The binder covers a mostly helical surface of a carrier domain-containing protein from Colwelliaceae, where hydrophobic side chains lie among acidic and small polar ones. The binder is a helical minibinder of 90 residues. Nothing here has been tested at the bench: all structures and all changes in binding come from a model.

Target sequence: MTSVQSSEQVSAQTTAQLIKLLIAIIPNYDESFWHAETELFGAIAEFDSMTLVTLIGEMEESFDITLDDDDISAENFASVASLTELVLERS

Starting binder: RRRRRRLSRRRIRRRLVRLARRFEAVFRLMDPEIGPEVTRFLRAVADAGDGDLAELERLRDEILARVKGSVRDQLRRAFDVIIEALRAAQ

The target's hydrophobic patch includes F41, M50, L52, V53, I56 and I72, with D48, S49, E60 and D69 around it. The binder lays helix 1 across this surface, from R18 to M30, while its Q74 reaches in from helix 4. Each variant is built on and compared with the reference, the best design so far, which is initially the starting binder.

## Variant 1: F23Y/V26M

The predicted annotation for F23Y/V26M is strongly affinity-reducing. In the reference, binder F23 rests on target M50 and V53, and binder V26 fits against target S49, L52 and V53. The variant has no reliable docking position, so its contacts cannot be read. A longer methionine may crowd the center of the interface, or tyrosine may bring a hydroxyl onto nonpolar surface.

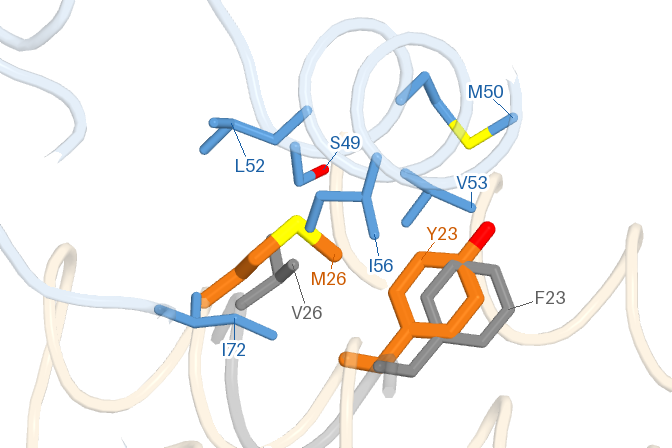
V26M and F23Y near target S49, M50, L52 and V53, with old side chains gray, new ones orange and target residues blue. These views use one predicted model apiece and draw its polar contacts as dashes; the text follows the consensus of the predictions, so the two can differ.

## Variant 2: R22N/V26A/L29Y

The R22N/V26A/L29Y form of the binder is predicted to grip the target far less tightly, and the model cannot place it with confidence. Binder R22 normally lies along target V53 and I56 and forms a salt bridge with E60, while binder L29 meets target F41, S73 and A74. Asparagine and alanine offer less hydrophobic surface and tyrosine adds bulk, so any of the three could be responsible.

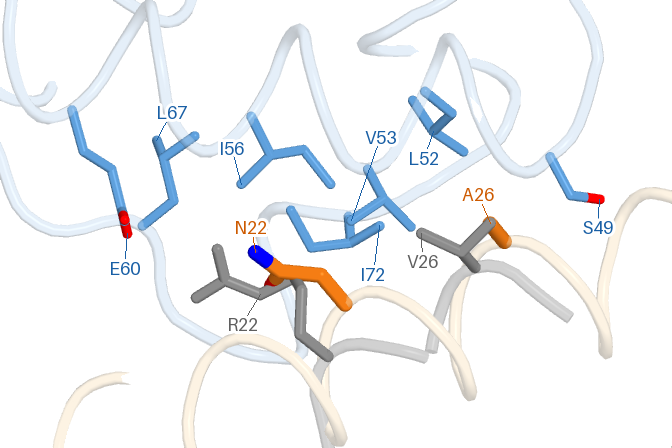
R22N and V26A beside target L52, V53, I56 and E60.

## Variant 3: R22N/F23W/F27N

Following R22N/F23W/F27N, the target is expected to be bound much worse than by the reference. No dependable complex emerges. The binder trades R22 and F27, which leans on target S49, for short polar amides, and puts a larger ring where F23 meets target M50 and V53. Lost packing and crowding are both plausible.

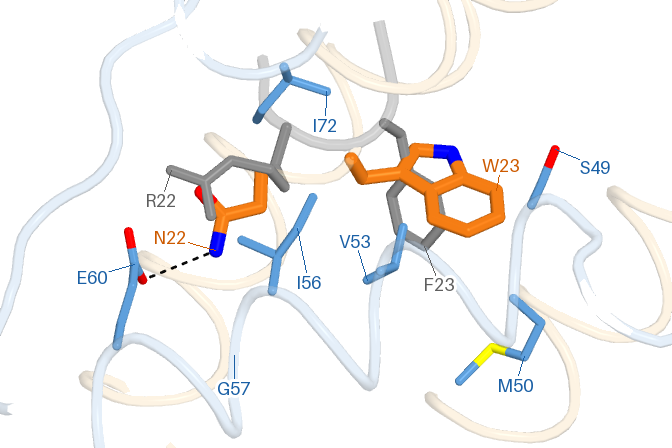
R22N and F23W beside target M50, V53, I56 and E60.

## Variant 4: A25N/A78S

A25N/A78S is annotated as affinity-reducing in the prediction. Binder N25 keeps alanine's packing on target D69 and I72 and adds a hydrogen bond to D69. On helix 4, S78 only grazes target S49 and M50, and binder Q74 stops packing on S49. The cost may lie on that helix, but the pair does not separate the effects. An added hydrogen bond does not guarantee a better design.

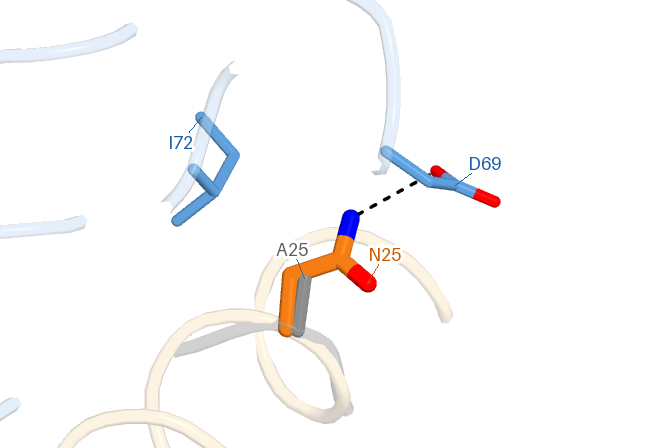
A25N next to target D69 and I72.

## Variant 5: R21K/R22D/Q74L

The R21K/R22D/Q74L binder is predicted to hold the target far more weakly, with no trustworthy pose. Binder R21 only brushes target D69, so lysine is a mild change. Aspartate at binder position 22, however, would put negative charge near target E60 and the hydrophobic V53 and I56. Leucine also cannot make the hydrogen bonds that binder Q74 forms with target S49.

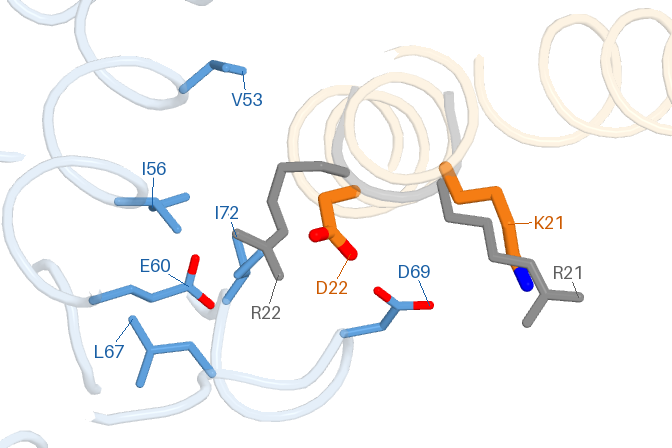
R22D and R21K, laid onto the earlier design's pose, near target V53, I56, E60 and D69.

## Variant 6: R18H/R22V/D52S

After R18H/R22V/D52S, the target should be bound better than by the reference, according to the model. Both binder arginines give up salt bridges with target E60. H18 instead packs and hydrogen-bonds there, and V22 keeps the packing on target V53 and I56. Binder position 52 stays out of contact. Elsewhere, binder D31 gains a hydrogen bond to target S49, and binder Q74 packs on target D48.

The salt bridges are evidently dispensable, and nonpolar packing may be the real job of position 22. This variant becomes the reference.

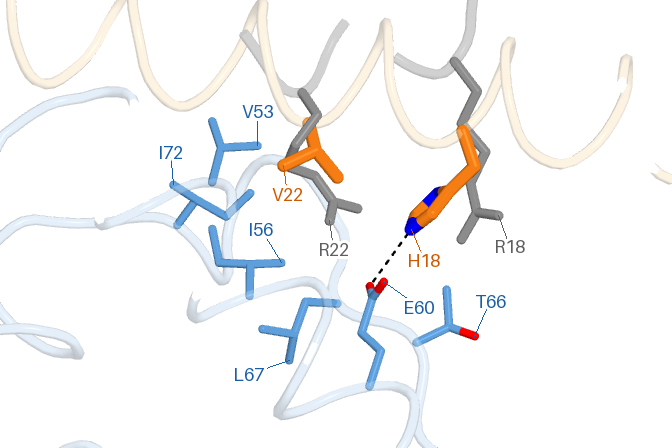
R22V and R18H facing target V53, I56 and E60.

## Variant 7: H18R/V26A

For H18R/V26A, the computed annotation is affinity-reducing. Binder R18 recovers its salt bridge with target E60 and hydrogen-bonds to the backbone of L67, while binder M30 picks up target F47. But A26 reaches only target L52, where valine also covers S49 and V53. Thinner central packing is a likely cost, although the arginine may contribute.

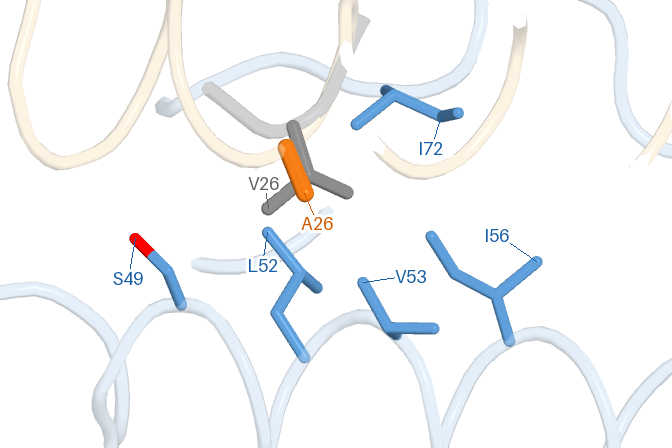
V26A against target S49, L52 and V53.

## Variant 8: R1S/R5S/R21E

The R1S/R5S/R21E form is predicted to grip the target more tightly. Binder positions 1 and 5 have no stable contact before or after, and position 21 loses its faint touch on target D69, so contacts do not explain the gain. One possibility is reduced charge repulsion within the arginine-rich first helix. All three mutations are carried forward.

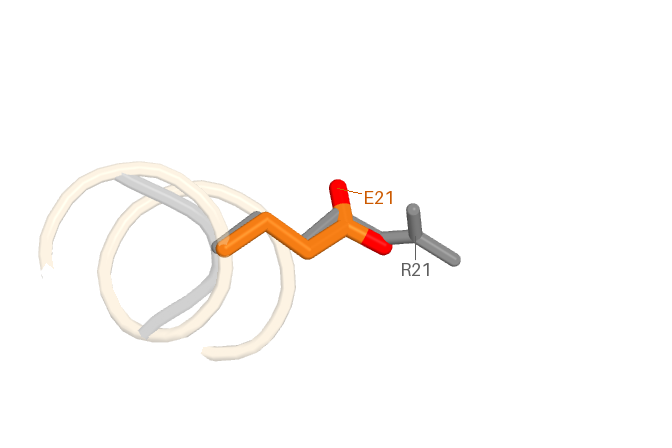
R21E on the binder, with no target residue close enough to be drawn.

## Variant 9: H18R/E21R/Q74R

With H18R/E21R/Q74R, the target is expected to be bound less well than by the reference. Binder R18 again forms a salt bridge with target E60, as binder R77 now does with target D48, while R21 makes no lasting contact. Binder Q74 packs on target D48 and M50 and hydrogen-bonds to the backbone of S49 and M50, but R74 here keeps none of this. That loss may outweigh the salt bridges.

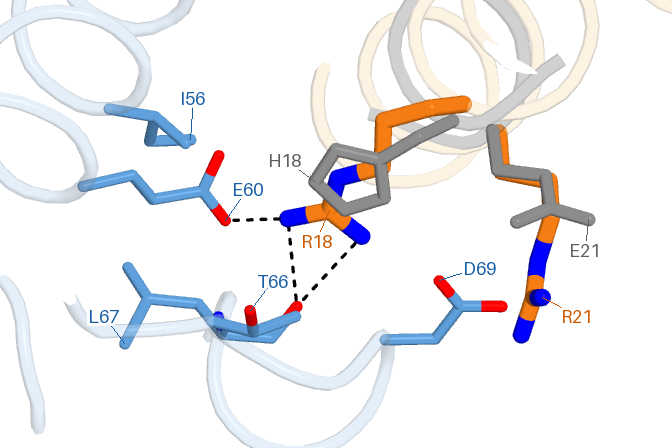
H18R and E21R near target E60, L67 and D69.

## Variant 10: E21N/F23I

The prediction marks E21N/F23I as affinity-enhancing. Binder N21 just reaches target D69, and removing a negative charge near that aspartate may help. Binder I23 keeps phenylalanine's contact with target V53 but releases M50, and binder Q74 gains a hydrogen bond to target D48. Position 23 therefore needs no aromatic ring, though neither mutation can be credited alone. This is the new reference.

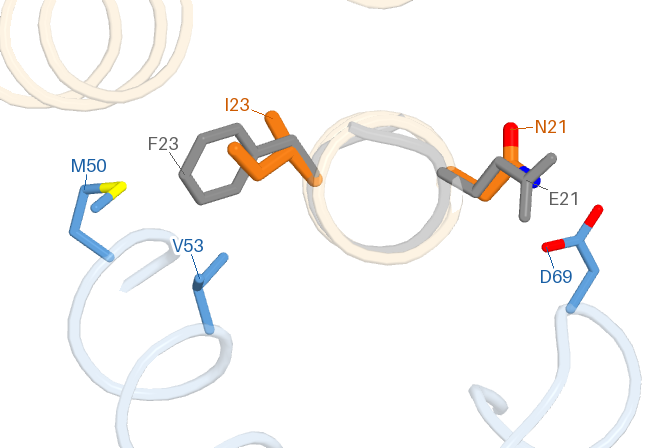
F23I and E21N near target M50, V53 and D69.

## Variant 11: V22K/L29F/A78G

The V22K/L29F/A78G binder is computed to grip much less tightly. Binder K22 still packs on target I56 and I72 and adds a hydrogen bond to the L67 backbone. Binder F29 retains leucine's partners and also reaches target L52, while G78, like alanine, scarcely meets target M50. Binder A25 shifts from target I72 to D69, and binder Q74 loses its hydrogen bond to target D48.

These changes hardly account for so large a drop. The ring may disturb the fit, lysine may be costly to bury, or glycine may destabilize helix 4.

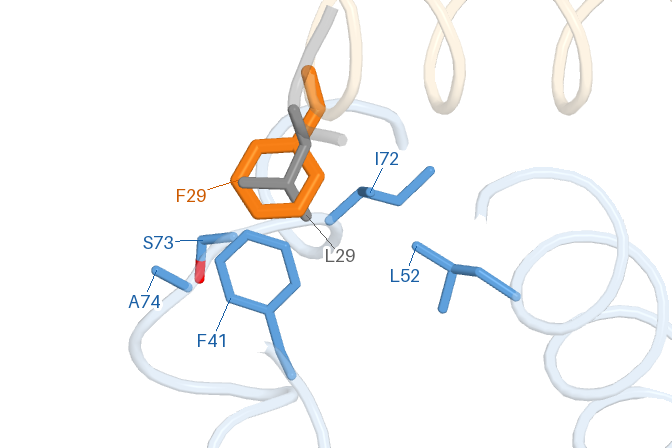
L29F among target F41, L52, I72, S73 and A74.

## Variant 12: F27Q/L29S/R77L

Following F27Q/L29S/R77L, predicted binding is far worse than for the reference, and the binder's placement is uncertain. Serine is probably too small and polar to replace binder L29 against target F41, I72, S73 and A74. The binder also gives up the F27 ring on target S49 and the R77 side chain on target M50, so the blame cannot be assigned.

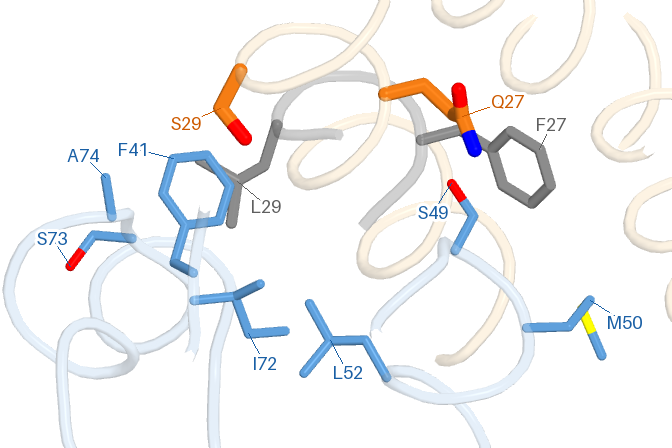
L29S and F27Q, laid onto the earlier design's pose, near target F41, S49, I72 and S73.

## Variant 13: F27L/D31E/A78R

The modelled annotation for F27L/D31E/A78R is affinity-reducing. Binder R78 reaches much farther than alanine, packing on target V53 and hydrogen-bonding to T54 and the M50 backbone. Meanwhile, binder L27 and E31 only skim target S49, losing the earlier packing and hydrogen bond, respectively. Binder Q74 also loses its hold on target D48 and the M50 backbone. The new contacts seem not to repay the disruption around S49.

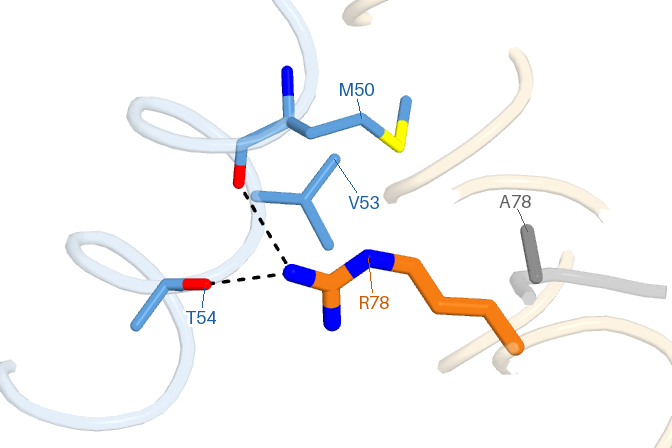
A78R near target M50, V53 and T54, with the old binder laid onto the new pose.

## Variant 14: V26P/L29G/A78R

The V26P/L29G/A78R form is expected to grip far less tightly, and no convincing pose is found. Proline at binder position 26 removes a backbone hydrogen-bond donor just where helix 1 crosses target L52 and V53. Glycine at 29 leaves nothing to pack on target F41 and I72. Both tend to weaken helices, and the effect of R78 cannot be read separately.

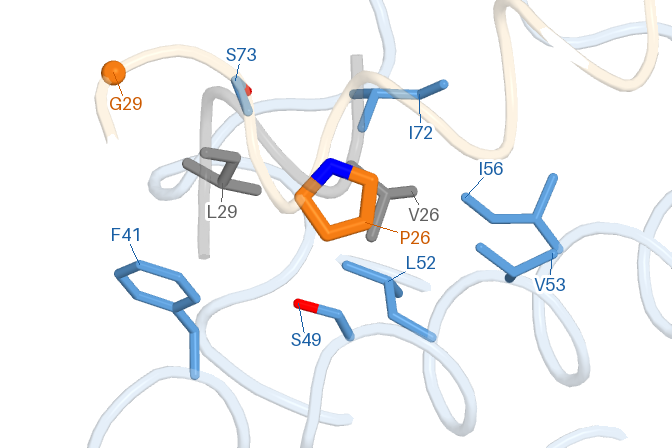
V26P and L29G, laid onto the earlier design's pose, near target F41, L52, V53 and I72.

## Variant 15: A25Y/V26Y/R77V

After A25Y/V26Y/R77V, the model predicts much poorer binding than for the reference and cannot settle on a complex. Binder A25 and V26 are compact side chains, lying against target I72 and against target S49, L52 and V53, respectively. Adjacent tyrosines probably hold the helix off this surface. Valine may also be too short to reach target M50 as binder R77 does.

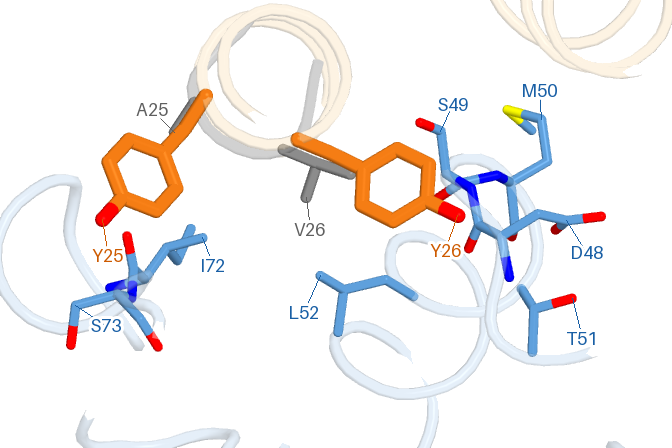
V26Y and A25Y, laid onto the earlier design's pose, near target S49, L52 and I72.

## Variant 16: V17T/A25N/Q74R

V17T/A25N/Q74R receives a predicted annotation of affinity-enhancing. Binder position 17 remains out of contact. Binder N25 keeps target I72 and adds packing and a hydrogen bond with D69. Binder R74 packs on target D48 and hydrogen-bonds to S49, replacing glutamine's bonds to D48 and the M50 backbone. Binder F27 gains target M50, while binder L29 releases target A74.

A25N and Q74R appear in unfavorable variants 4 and 9, respectively, so their value may depend on the surrounding sequence. All three mutations enter the reference.

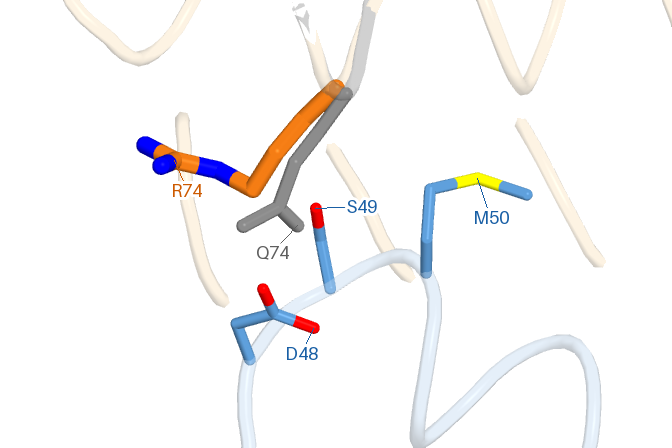
Q74R beside target D48, S49 and M50.

## Variant 17: L7M/L19R/R66K

The L7M/L19R/R66K form is predicted to hold the target far less tightly. None of these binder positions steadily contacts the target, before or after. Even so, binder D31 loses its hydrogen bond to target S49, and binder R77 leaves target M50, while binder R74 moves onto M50 and forms a salt bridge with target D48. The cause is presumably indirect: arginine in place of L19 might disturb the binder's own hydrophobic packing.

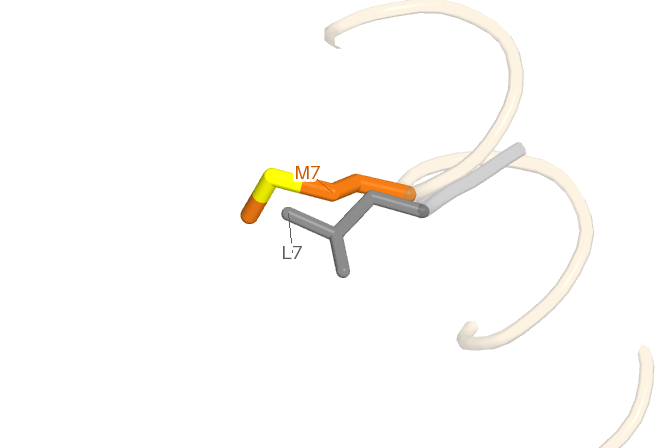
L7M on the binder, with no target residue near enough to be drawn.

## What the target wants

The best design overall is variant 16, which has a confidently modelled interface and is predicted to bind far better than the starting binder. It carries R1S/R5S/V17T/R18H/R21N/R22V/F23I/A25N/D52S/Q74R.

Final binder: SRRRSRLSRRRIRRRLTHLANVIENVFRLMDPEIGPEVTRFLRAVADAGDGSLAELERLRDEILARVKGSVRDRLRRAFDVIIEALRAAQ

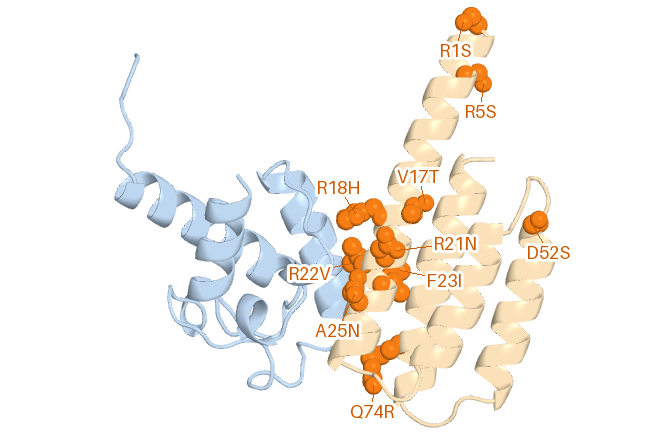
The final complex, with the target pale blue, the binder pale orange and side chains that differ from the start as orange spheres.

The predictions favor moderately sized hydrophobic side chains along binder helix 1: V22 on target I56 and I72, I23 on V53, V26 on S49, L52 and V53, and L29 on F41, I72 and S73. Every variant that changes V26 or L29 fares worse, though always with other mutations present. Binder F27 covers target S49 and M50, and binder M30, never varied, lies on target F41, D48, S49 and L52.

At the rim, the predictions favor hydrogen bonding, from binder H18 to target E60, binder N25 to target D69, and binder D31 and R74 to target S49. Binder R77 and A78 complete the cover over target M50.

They argue against oversized rings, helix breakers and small polar or charged replacements in the hydrophobic center, and against adding arginines merely to pair with the target's acidic residues. Away from the interface, they favor fewer arginines on helix 1 and, tentatively, keeping binder L19 hydrophobic.